Changing an antibody Fv against the Toprim domain of phage P4 primase

The surface covered by this antibody lay on the Toprim domain of the putative P4-specific DNA primase from Enterobacteria phage P4. It comprised an exposed strand edge, a neighbouring helix and loop, and a patch of tryptophan and aliphatic side chains, with charged residues around the margin.

The target sequence was: KRLWIAEGYATALTVHHLTGETVMVALSSVNLLSLASLARQKHPACQIVLAADRDLSGDGQKKAAAAADACEGVVALPPVFGDWNDAFT

The starting Fv was: VH: QLQLQESGPGLVKPSETLTLTCTVSGGSIDFDNYAWVWIRQPPGKGLEWIGHIRFLGLTDYNPSLKSRVTVSVDTSKNQFSLKLNSVAATDTALYYCARGRRSGLSISFDIWGQGTLVTVSS VL: QSALTQPASVSGSPGQSITISCTGTSSDIGGYNYVSWYQQHPGKAPELMIYKVSKRPSGVSDRFSGSKSGNTASLTISGLQAEDEADYYCSSSAYTGTVVFGGGTKLTVL

Predicted starting complex, target first:
């Protein structure tokens, strides 16, 4: 029903710990868009959520937004600047 | 068919705490695609986003209000609430609750309550 | 967080097209496609007219269209009608996870 995508393993583990849900790992920003597109092809009706960093620069958000737009998904930001692991340690 | 209704006091004294509740009917508070939002509009003025509550109970707030605001949810009553501490005359406004539909980083307010006027006066 | 800049008022005659502008920065309108537009009649709650720059919710007339260029988003209303007389607000999501509104534009139909 819901599928998460994270760029890095630490974020993926944190999101899985918090939600108990499946998290795919892209391992690089270059893979993020293609993995999101593939995930939508494999799961037409699933909610796809990009677990993004909350950067002061905006770079992490912009990459995640592009991937989310390509797969008709949403971006989830952690509650503080940093990554999901930073927020929940 | 989903409807939102604000409730709370119409008059609050300066320095006190304003508490408003939004009751959701015709559907459940769901965080999968939605955030649950508070917006205000001072009389004769524009709209101001106050904050919202999203999945995992996470909240985001307008930086200008962050030190004074709390948004919370009570799923057993299908309600979410706004708490604004230490109110002043400048907090006099029409307060709306809304449903925020998420897409990418976007949040758009697709269902609104009718609004409730709160006056801050001695 | 800075408010988005809208003209205070615009006017048009029935049947004409008008455009309302909404200017922000590269951190919101310029960098993302997350502009929404709301119509508010006197005494009523706002209604979502456009989201994600150019998308219309179900039930909104195709006379309403949206676009952006650089840091400026635009709402265009074609075939102007008396009922279009209202206040119009733009909003944008910022990369920080917050939402900002424009100051509002009063549309008068002459």
């Amino acid at each position: 029903k819901r599928l998460w995508i994270a760029e890095g393993y630490a974020t993926a583990l944190t999101v899985h710990h918090l939600t108990g849900e499946t998290v795919m790992v892209a391992l690089s920003s270059v893979n993020l868009l293609s993995l999101a597109s593939l995930a939508r092809q494999k799961h037409p009706a699933c909610q796809i959520v990009l677990a993004a960093d909350r950067d002061l620069s905006g770079d992490g958000q912009k990459k995640a937004a592009a991937a989310a737009d390509a797969c008709e998904g949403v971006v989830a930001l952690p509650p503080v600047f940093g990554d999901w692991n930073d927020a929940f340690t | 068919q989903l409807q939102l209704q604000e409730s709370g006091p119409g008059l609050v004294k300066p320095s006190e705490t304003l508490t408003l509740t939004c009751t959701v009917s015709g559907g459940s508070i769901d965080f999968d695609n939605y955030a649950w939002v508070w917006i205000r509009q001072p009389p004769g003025k524009g709209l101001e986003w106050i904050g919202h509550i999203r999945f995992l109970g996470l909240t985001d707030y307008n930086p200008s209000l962050k030190s004074r605001v709390t948004v919370s949810v009570d799923t057993s009553k299908n309600q979410f609430s706004l708490k604004l501490n230490s109110v002043a005359a400048t907090d006099t406004a029409l307060y709306y609750c809304a449903r925020g539909r998420r897409s990418g980083l976007s949040i758009s307010f697709d269902i609104w309550g009718q609004g409730t006027l709160v006056t801050v006066s001695s | 967080q800075s408010a988005l800049t809208q003209p205070a008022s615009v006017s048009g005659s029935p049947g004409q097209s008008i455009t309302i502008s909404c200017t922000g920065t590269s951190s919101d309108i310029g960098g993302y496609n997350y502009v929404s537009w709301y119509q508010q009649h006197p005494g009523k709650a706002p209604e979502l007219m456009i989201y994600k720059v150019s998308k219309r919710p179900s039930g909104v007339s195709d006379r309403f269209s949206g676009s952006k260029s650089g840091n400026t988003a635009s709402l265009t209303i074609s075939g102007l009608q008396a009922e279009d007389e209202a206040d119009y607000y733009c909003s944008s999501s910022a990369y920080t996870g917050t939402v900002v509104f424009g100051g509002g534009t009063k549309l008068t139909v002459l």

Nothing was measured in a laboratory, and every structure and outcome was a computed prediction. Binder residues carry H: or L: for the heavy or light chain, and target residues have no prefix. Numbering runs sequentially along each chain and follows no antibody scheme. Each mutant was compared with the parent, the best design up to that point.

H:R102I+H:G104S was predicted to make no difference. In CDR-H3, H:I102 traded the arginine's hydrogen bond to the V75 backbone for packing against V74. H:S104 kept the glycine's backbone pairing with G73 and V75, while adding contact with A68 and a hydrogen bond to the A65 backbone. The added contacts brought no net benefit, and the parent was retained.

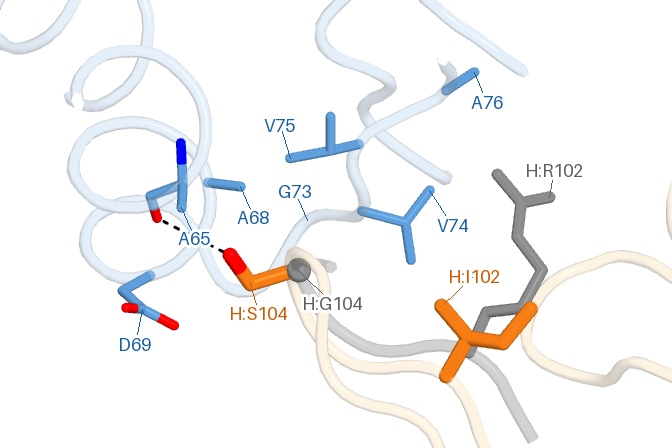
H:R102I and H:G104S are shown beside A65, A68 and G73 to A76, with old side chains gray, new ones orange and target residues blue. In every panel, a dashed line is a polar contact in that particular model; the discussion ignores those that don't recur across predictions.

If L:Y34H+L:T96E were made, binding would probably be compromised. L:Y34 had rested on A65 and hydrogen-bonded to D69, whereas the shorter histidine found no stable partner. L:E96 kept the threonine's backbone hydrogen bond to R54 and its contact with F81. H:L105 and L:Y32 also left A65, suggesting a looser hold on the helix, although neither change was tested alone. The pair was discarded.

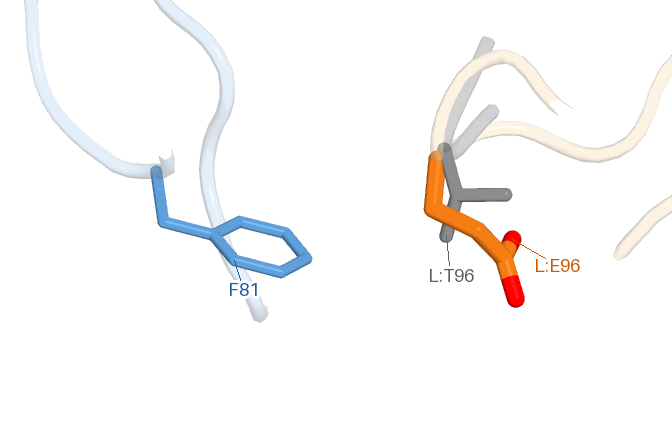
L:T96E is shown beside target F81.

Once H:D60E was made, the predicted interaction was undermined. Both acids formed a salt bridge from CDR-H2 to R54. Elsewhere, the hydrogen bonds from H:N33 to Q47 and from H:R54 to the L77 backbone disappeared, and H:L56 moved from L18 to W4 and T19. The longer side chain may have shifted this parent's loop unfavourably, and the parent stood.

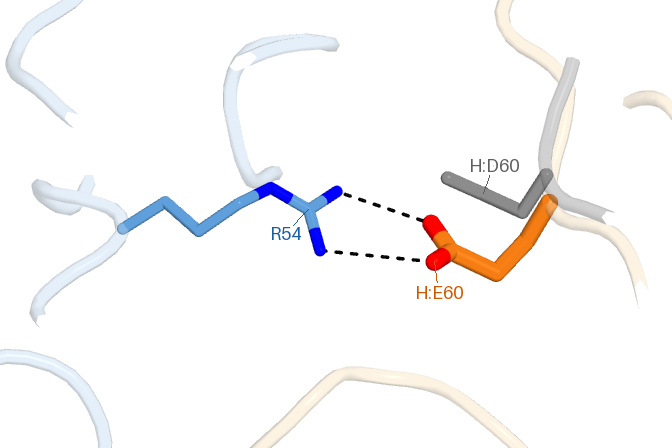
H:D60E is shown with target R54.

The H:R54F+H:F55L form was predicted to grip the target more tightly. H:R54 had hydrogen-bonded to the L77 backbone but lay near the target's own R54, a like charge. Phenylalanine packed against V74 instead. Next door, H:F55 had touched W4, A76 and W84, whereas leucine settled against R2, W4 and V49. Relief of repulsion and a better nonpolar fit were both plausible causes, and neither change could be credited alone. This mutant became the parent.

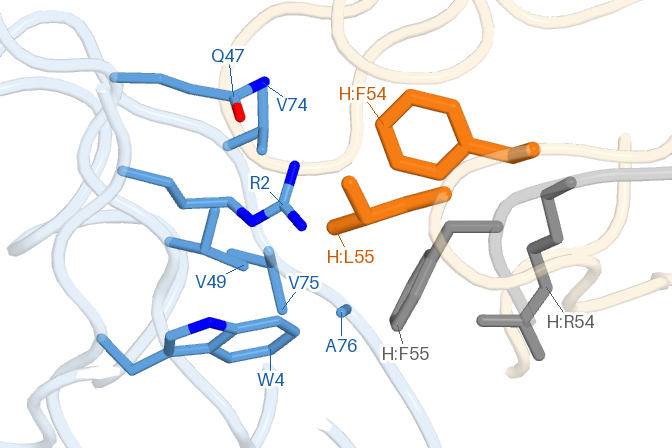
H:R54F and H:F55L are shown among target R2, W4, V49, V74 and A76.

Scoring H:L105I suggested unchanged binding in the model. At this CDR-H3 position, leucine spanned Q61 and A65 on the helix, V75 on the strand, and L77 just beyond it. Isoleucine, equally large and nonpolar, kept all but L77, a contact that therefore seemed dispensable. Leucine stayed.

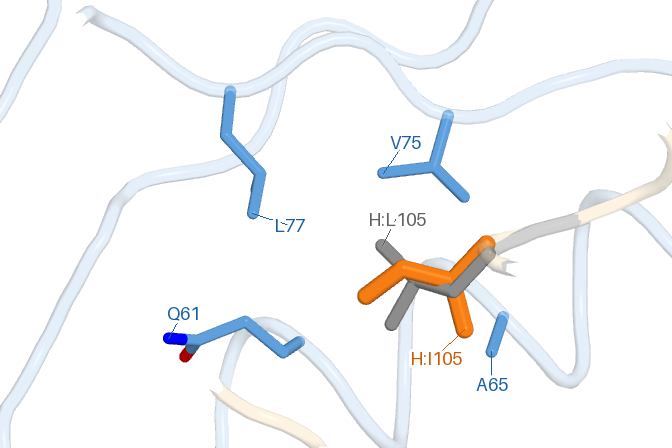
H:L105I is shown among target Q61, A65, V75 and L77.

With H:L105F, the binder was predicted to hold the target less firmly. The ring reached the same residues as leucine, while H:F54 lost V74 and other contacts formed with Q47, G58 and Q61. The contacts gave no clear explanation, although the bulkier ring may have altered how the Fv sat. The change was dropped.

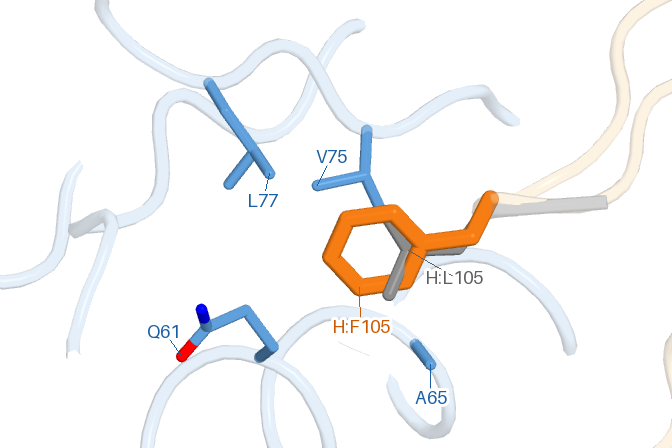
H:L105F is shown with target Q61, A65, V75 and L77.

For H:R102I+L:Y95W, the computed call was no difference. H:I102 again exchanged the V75 hydrogen bond for packing against V74. In CDR-L3, tryptophan preserved the tyrosine's hydrogen bonds to L56 and Q61 and added one to the D55 backbone, but no longer packed against L56. H:D32 lost its links to R2 and Q47 as its neighbours took up Q47. Gains and losses may have cancelled, and the parent remained.

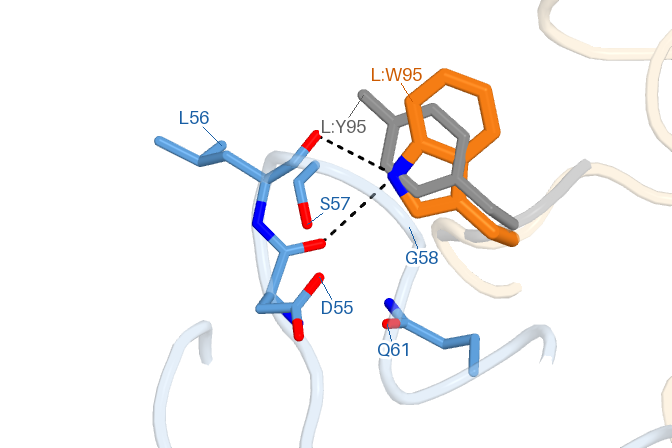
L:Y95W is shown beside target D55 to G58 and Q61.

If H:L105Q were introduced, binding would be expected to suffer. Glutamine retained A65 and V75 but lost Q61 and L77. Its amide gained no hydrogen bond to the target, so it probably paid a price for entering a largely nonpolar site. The mutant was set aside.

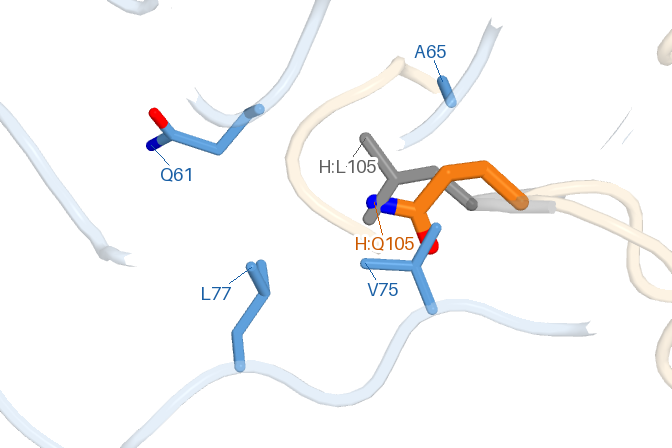
H:L105Q is shown among target Q61, A65, V75 and L77.

Once H:N33R+H:L55F was made, the modelled interaction was weakened. In CDR-H1, H:N33 had only grazed Q47. Arginine reached the E72 backbone with a hydrogen bond but brought its positive charge near R40. The restored H:F55 kept W4 and V49 and exchanged R2 for A76, while H:D32 lost its salt bridge. Repulsion, the larger ring or both could have been responsible, and neither change was kept.

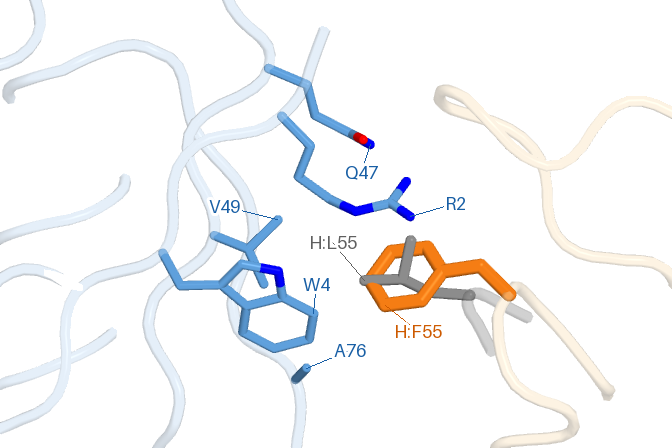
H:L55F is shown with target R2, W4, V49 and A76.

The L:T96R form was predicted to grip just as tightly as the parent. Arginine gave up the threonine's contact with F81 to lie against L56 and hydrogen-bond to its backbone. The bond from the binder's backbone to R54 survived, which may explain why such a different side chain was tolerated. Threonine was retained.

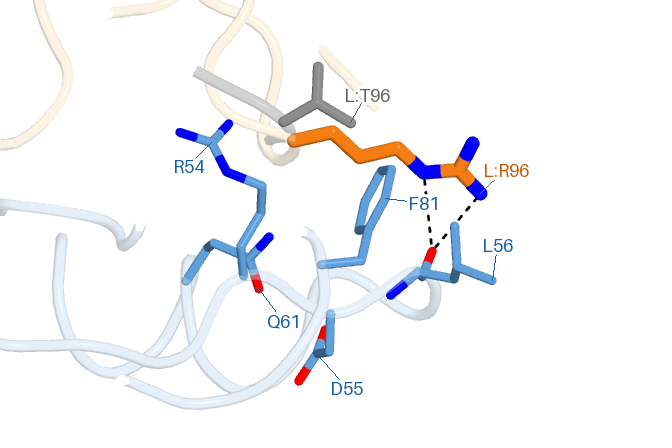
L:T96R is shown near target R54, L56 and F81.

Scoring H:L105V pointed to poorer predicted binding. Valine touched A65 and V75 but fell short of Q61 and L77. Since isoleucine had lost L77 without penalty, the likelier cost was the smaller volume and the missing contact with Q61. The parent kept its leucine.

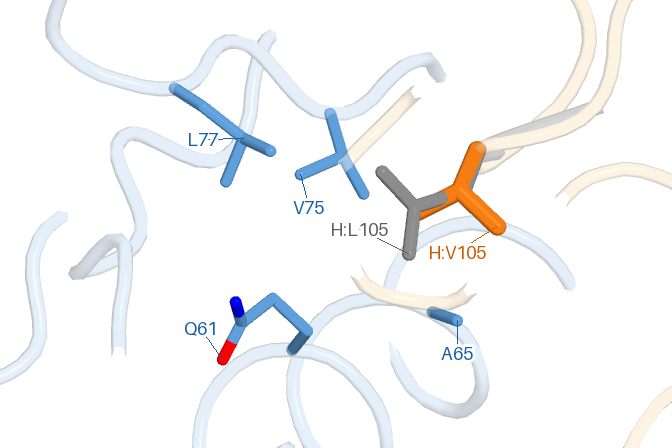
H:L105V is shown beside target Q61, A65, V75 and L77.

With L:K52R, the modelled binder held the target just as firmly. Either base formed a salt bridge from CDR-L2 to D69 on the helix, as expected of an exchange that conserves charge. L:Y34 lost contact with A65 at no evident cost. Lysine stayed.

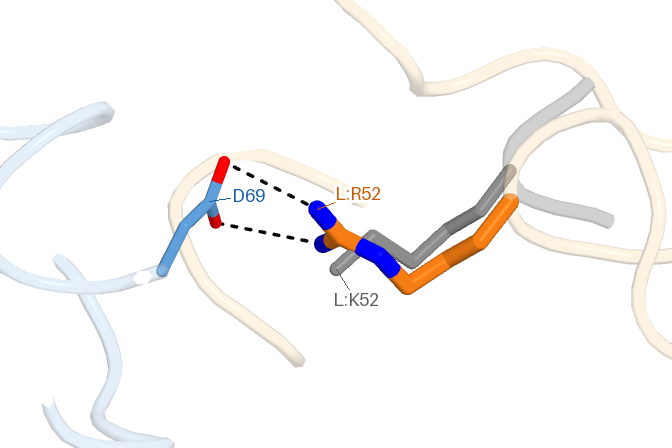
L:K52R is shown with target D69.

L:Y95Q likewise drew a prediction of no difference. Glutamine maintained the hydrogen bonds to L56 and Q61 and the contact with G58, but lacked the tyrosine's packing against L56 and Q61. An aromatic ring thus appeared unnecessary here. The parent was unchanged.

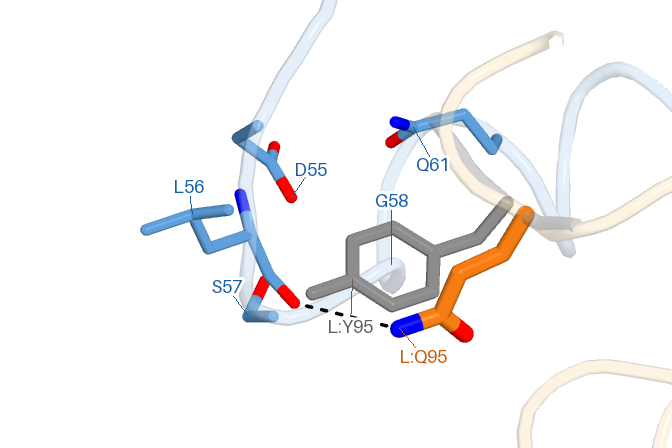
L:Y95Q is shown beside target L56, G58 and Q61.

If H:L58F+L:T96V were made, binding would be expected to weaken. H:L58 had touched only W84, and phenylalanine added W4 and T19, while L:V96 reproduced the threonine's contacts. However, H:L56 lost W4, H:F54 slid from V74 to A76, and H:K66 approached the like-charged R54. The ring may have displaced its neighbours, although its effect was not isolated. Both changes were rejected.

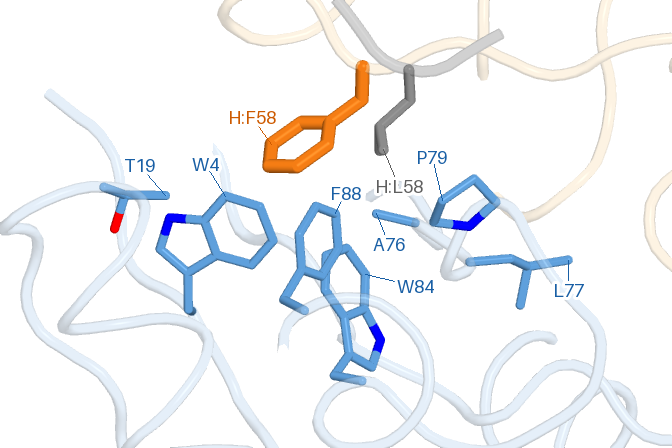
H:L58F is shown among target W4, T19, P79, W84 and F88.

Once H:D32E was made, the predicted interaction was preserved as in the parent. Glutamate kept both the salt bridge to R2 and the backbone hydrogen bond to Q47. This part of CDR-H1 apparently had room for an extra methylene but gained nothing from it, so aspartate remained.

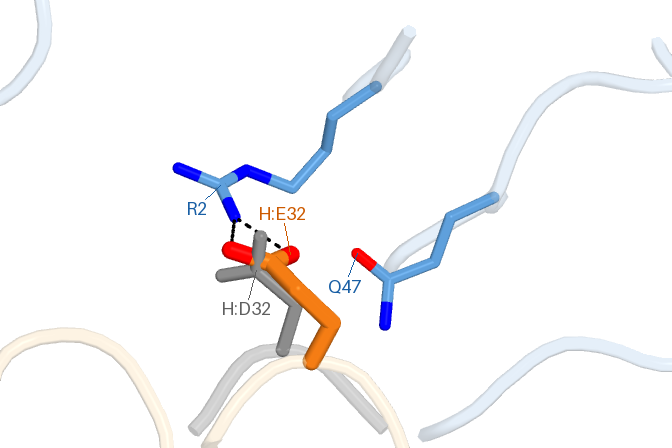
H:D32E is shown with target R2 and Q47.

The H:D32S+H:L56P form was predicted to grip less tightly. Serine held the backbone bond to Q47 but could not form the salt bridge to R2. H:L56 had covered W4, T19 and W84, whereas proline, which also restricts the backbone, merely brushed R2. An earlier mutant had lost that salt bridge without net harm, making proline the likelier, though unproven, cause. The pair was discarded.

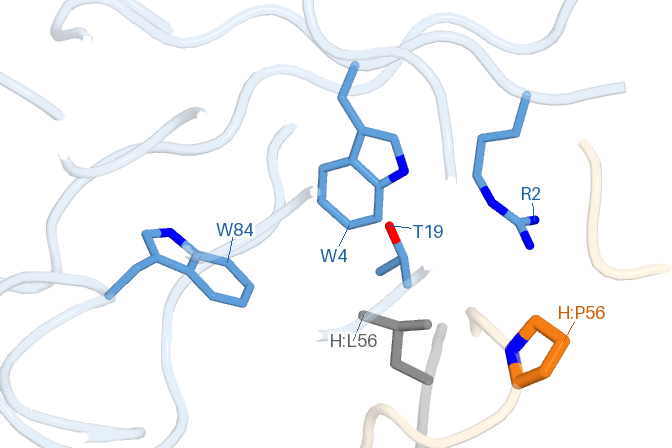
H:L56P is shown near target R2, W4, T19 and W84.

Scoring H:D60E on the current parent suggested better binding in the model. Glutamate again kept the salt bridge to R54, and the only other difference was that H:L55 left R2, so the contacts did not explain the gain. The same change had been unfavourable before H:R54F+H:F55L, which implied that the remodelled CDR-H2 accommodated the longer acid better. This mutant became the parent.

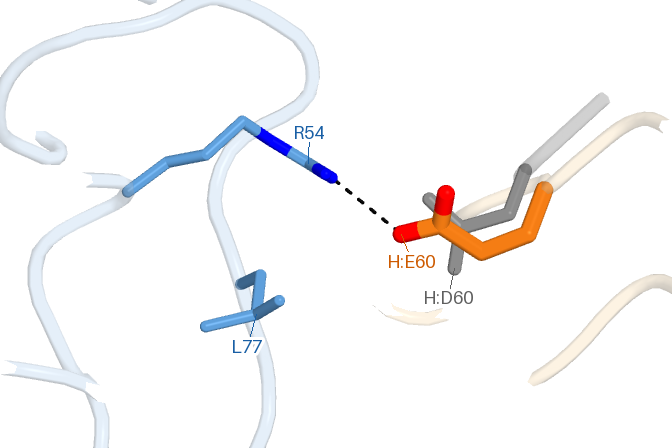
H:D60E is shown beside target R54 and L77.

With H:R102L, the binder was predicted to hold the target slightly more firmly. Leucine surrendered the hydrogen bond to the V75 backbone and lay against V74. H:N33 joined it there and regained its hydrogen bond to Q47. Covering the nonpolar valine may have helped. Isoleucine had reached V74 without benefit, but it differed in shape and had always come with another change. H:R102L was carried forward.

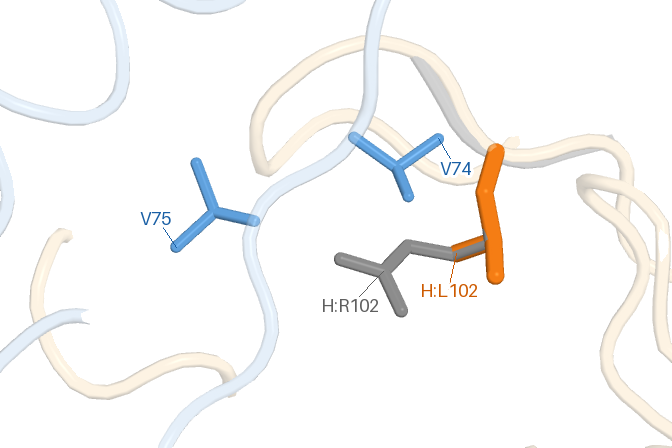
H:R102L is shown with target V74 and V75.

For H:F54Y+H:G104S, the predicted call was no difference. H:F54 by now only skimmed V74 to A76, whereas tyrosine packed against A76 and hydrogen-bonded to the L77 backbone. H:S104 preserved the strand pairing, bonded to the A65 backbone and touched A68 and D69. Meanwhile H:N33 lost Q47 and V74, and H:L105 lost L77, perhaps offsetting the gains. The parent stood.

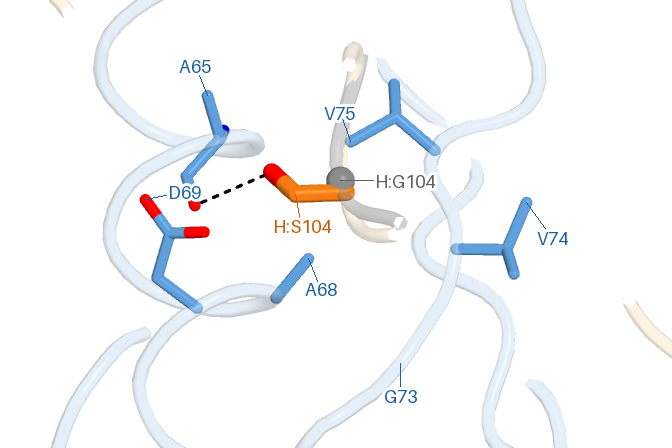
H:G104S is shown among target A65, A68, D69 and G73 to V75.

The best design therefore carried H:R54F+H:F55L+H:D60E+H:R102L. It was predicted to bind far better than the starting Fv, and its interface was modelled with confidence.

Its sequence was: VH: QLQLQESGPGLVKPSETLTLTCTVSGGSIDFDNYAWVWIRQPPGKGLEWIGHIFLLGLTEYNPSLKSRVTVSVDTSKNQFSLKLNSVAATDTALYYCARGRLSGLSISFDIWGQGTLVTVSS VL: QSALTQPASVSGSPGQSITISCTGTSSDIGGYNYVSWYQQHPGKAPELMIYKVSKRPSGVSDRFSGSKSGNTASLTISGLQAEDEADYYCSSSAYTGTVVFGGGTKLTVL

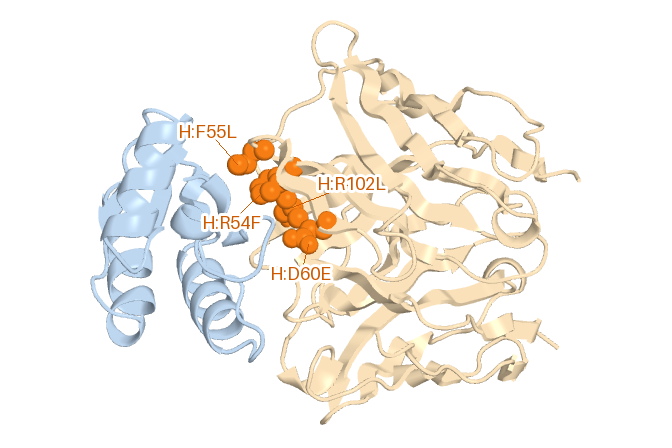
The final complex is shown with the target pale blue, the binder pale orange and the side chains that differ from the start as orange spheres.

The predictions favoured a binder that paired its backbone with G73 and V75 through H:104 and surrounded that pairing with medium-sized aliphatic side chains. H:105 needed leucine or isoleucine between helix and strand, since smaller, polar and aromatic replacements all fared worse. Leucine at H:102, over V74, added a little. Leucines at H:55, H:56 and H:58 suited the patch formed by W4, T19 and W84, together with an uncharged aromatic residue at H:54. H:60 supplied an acid for R54, with glutamate preferred only after H:54 and H:55 had changed.

The margin was more permissive. Either acid served at H:32 and either base at L:52, while L:95 and L:96 accepted quite different side chains that preserved their backbone-mediated hydrogen bonds. On the less certain evidence of paired changes, the predictions argued against placing positive charge near R40 or R54, putting phenylalanine at H:55 or H:58 or proline at H:56, and shortening L:Y34 to histidine.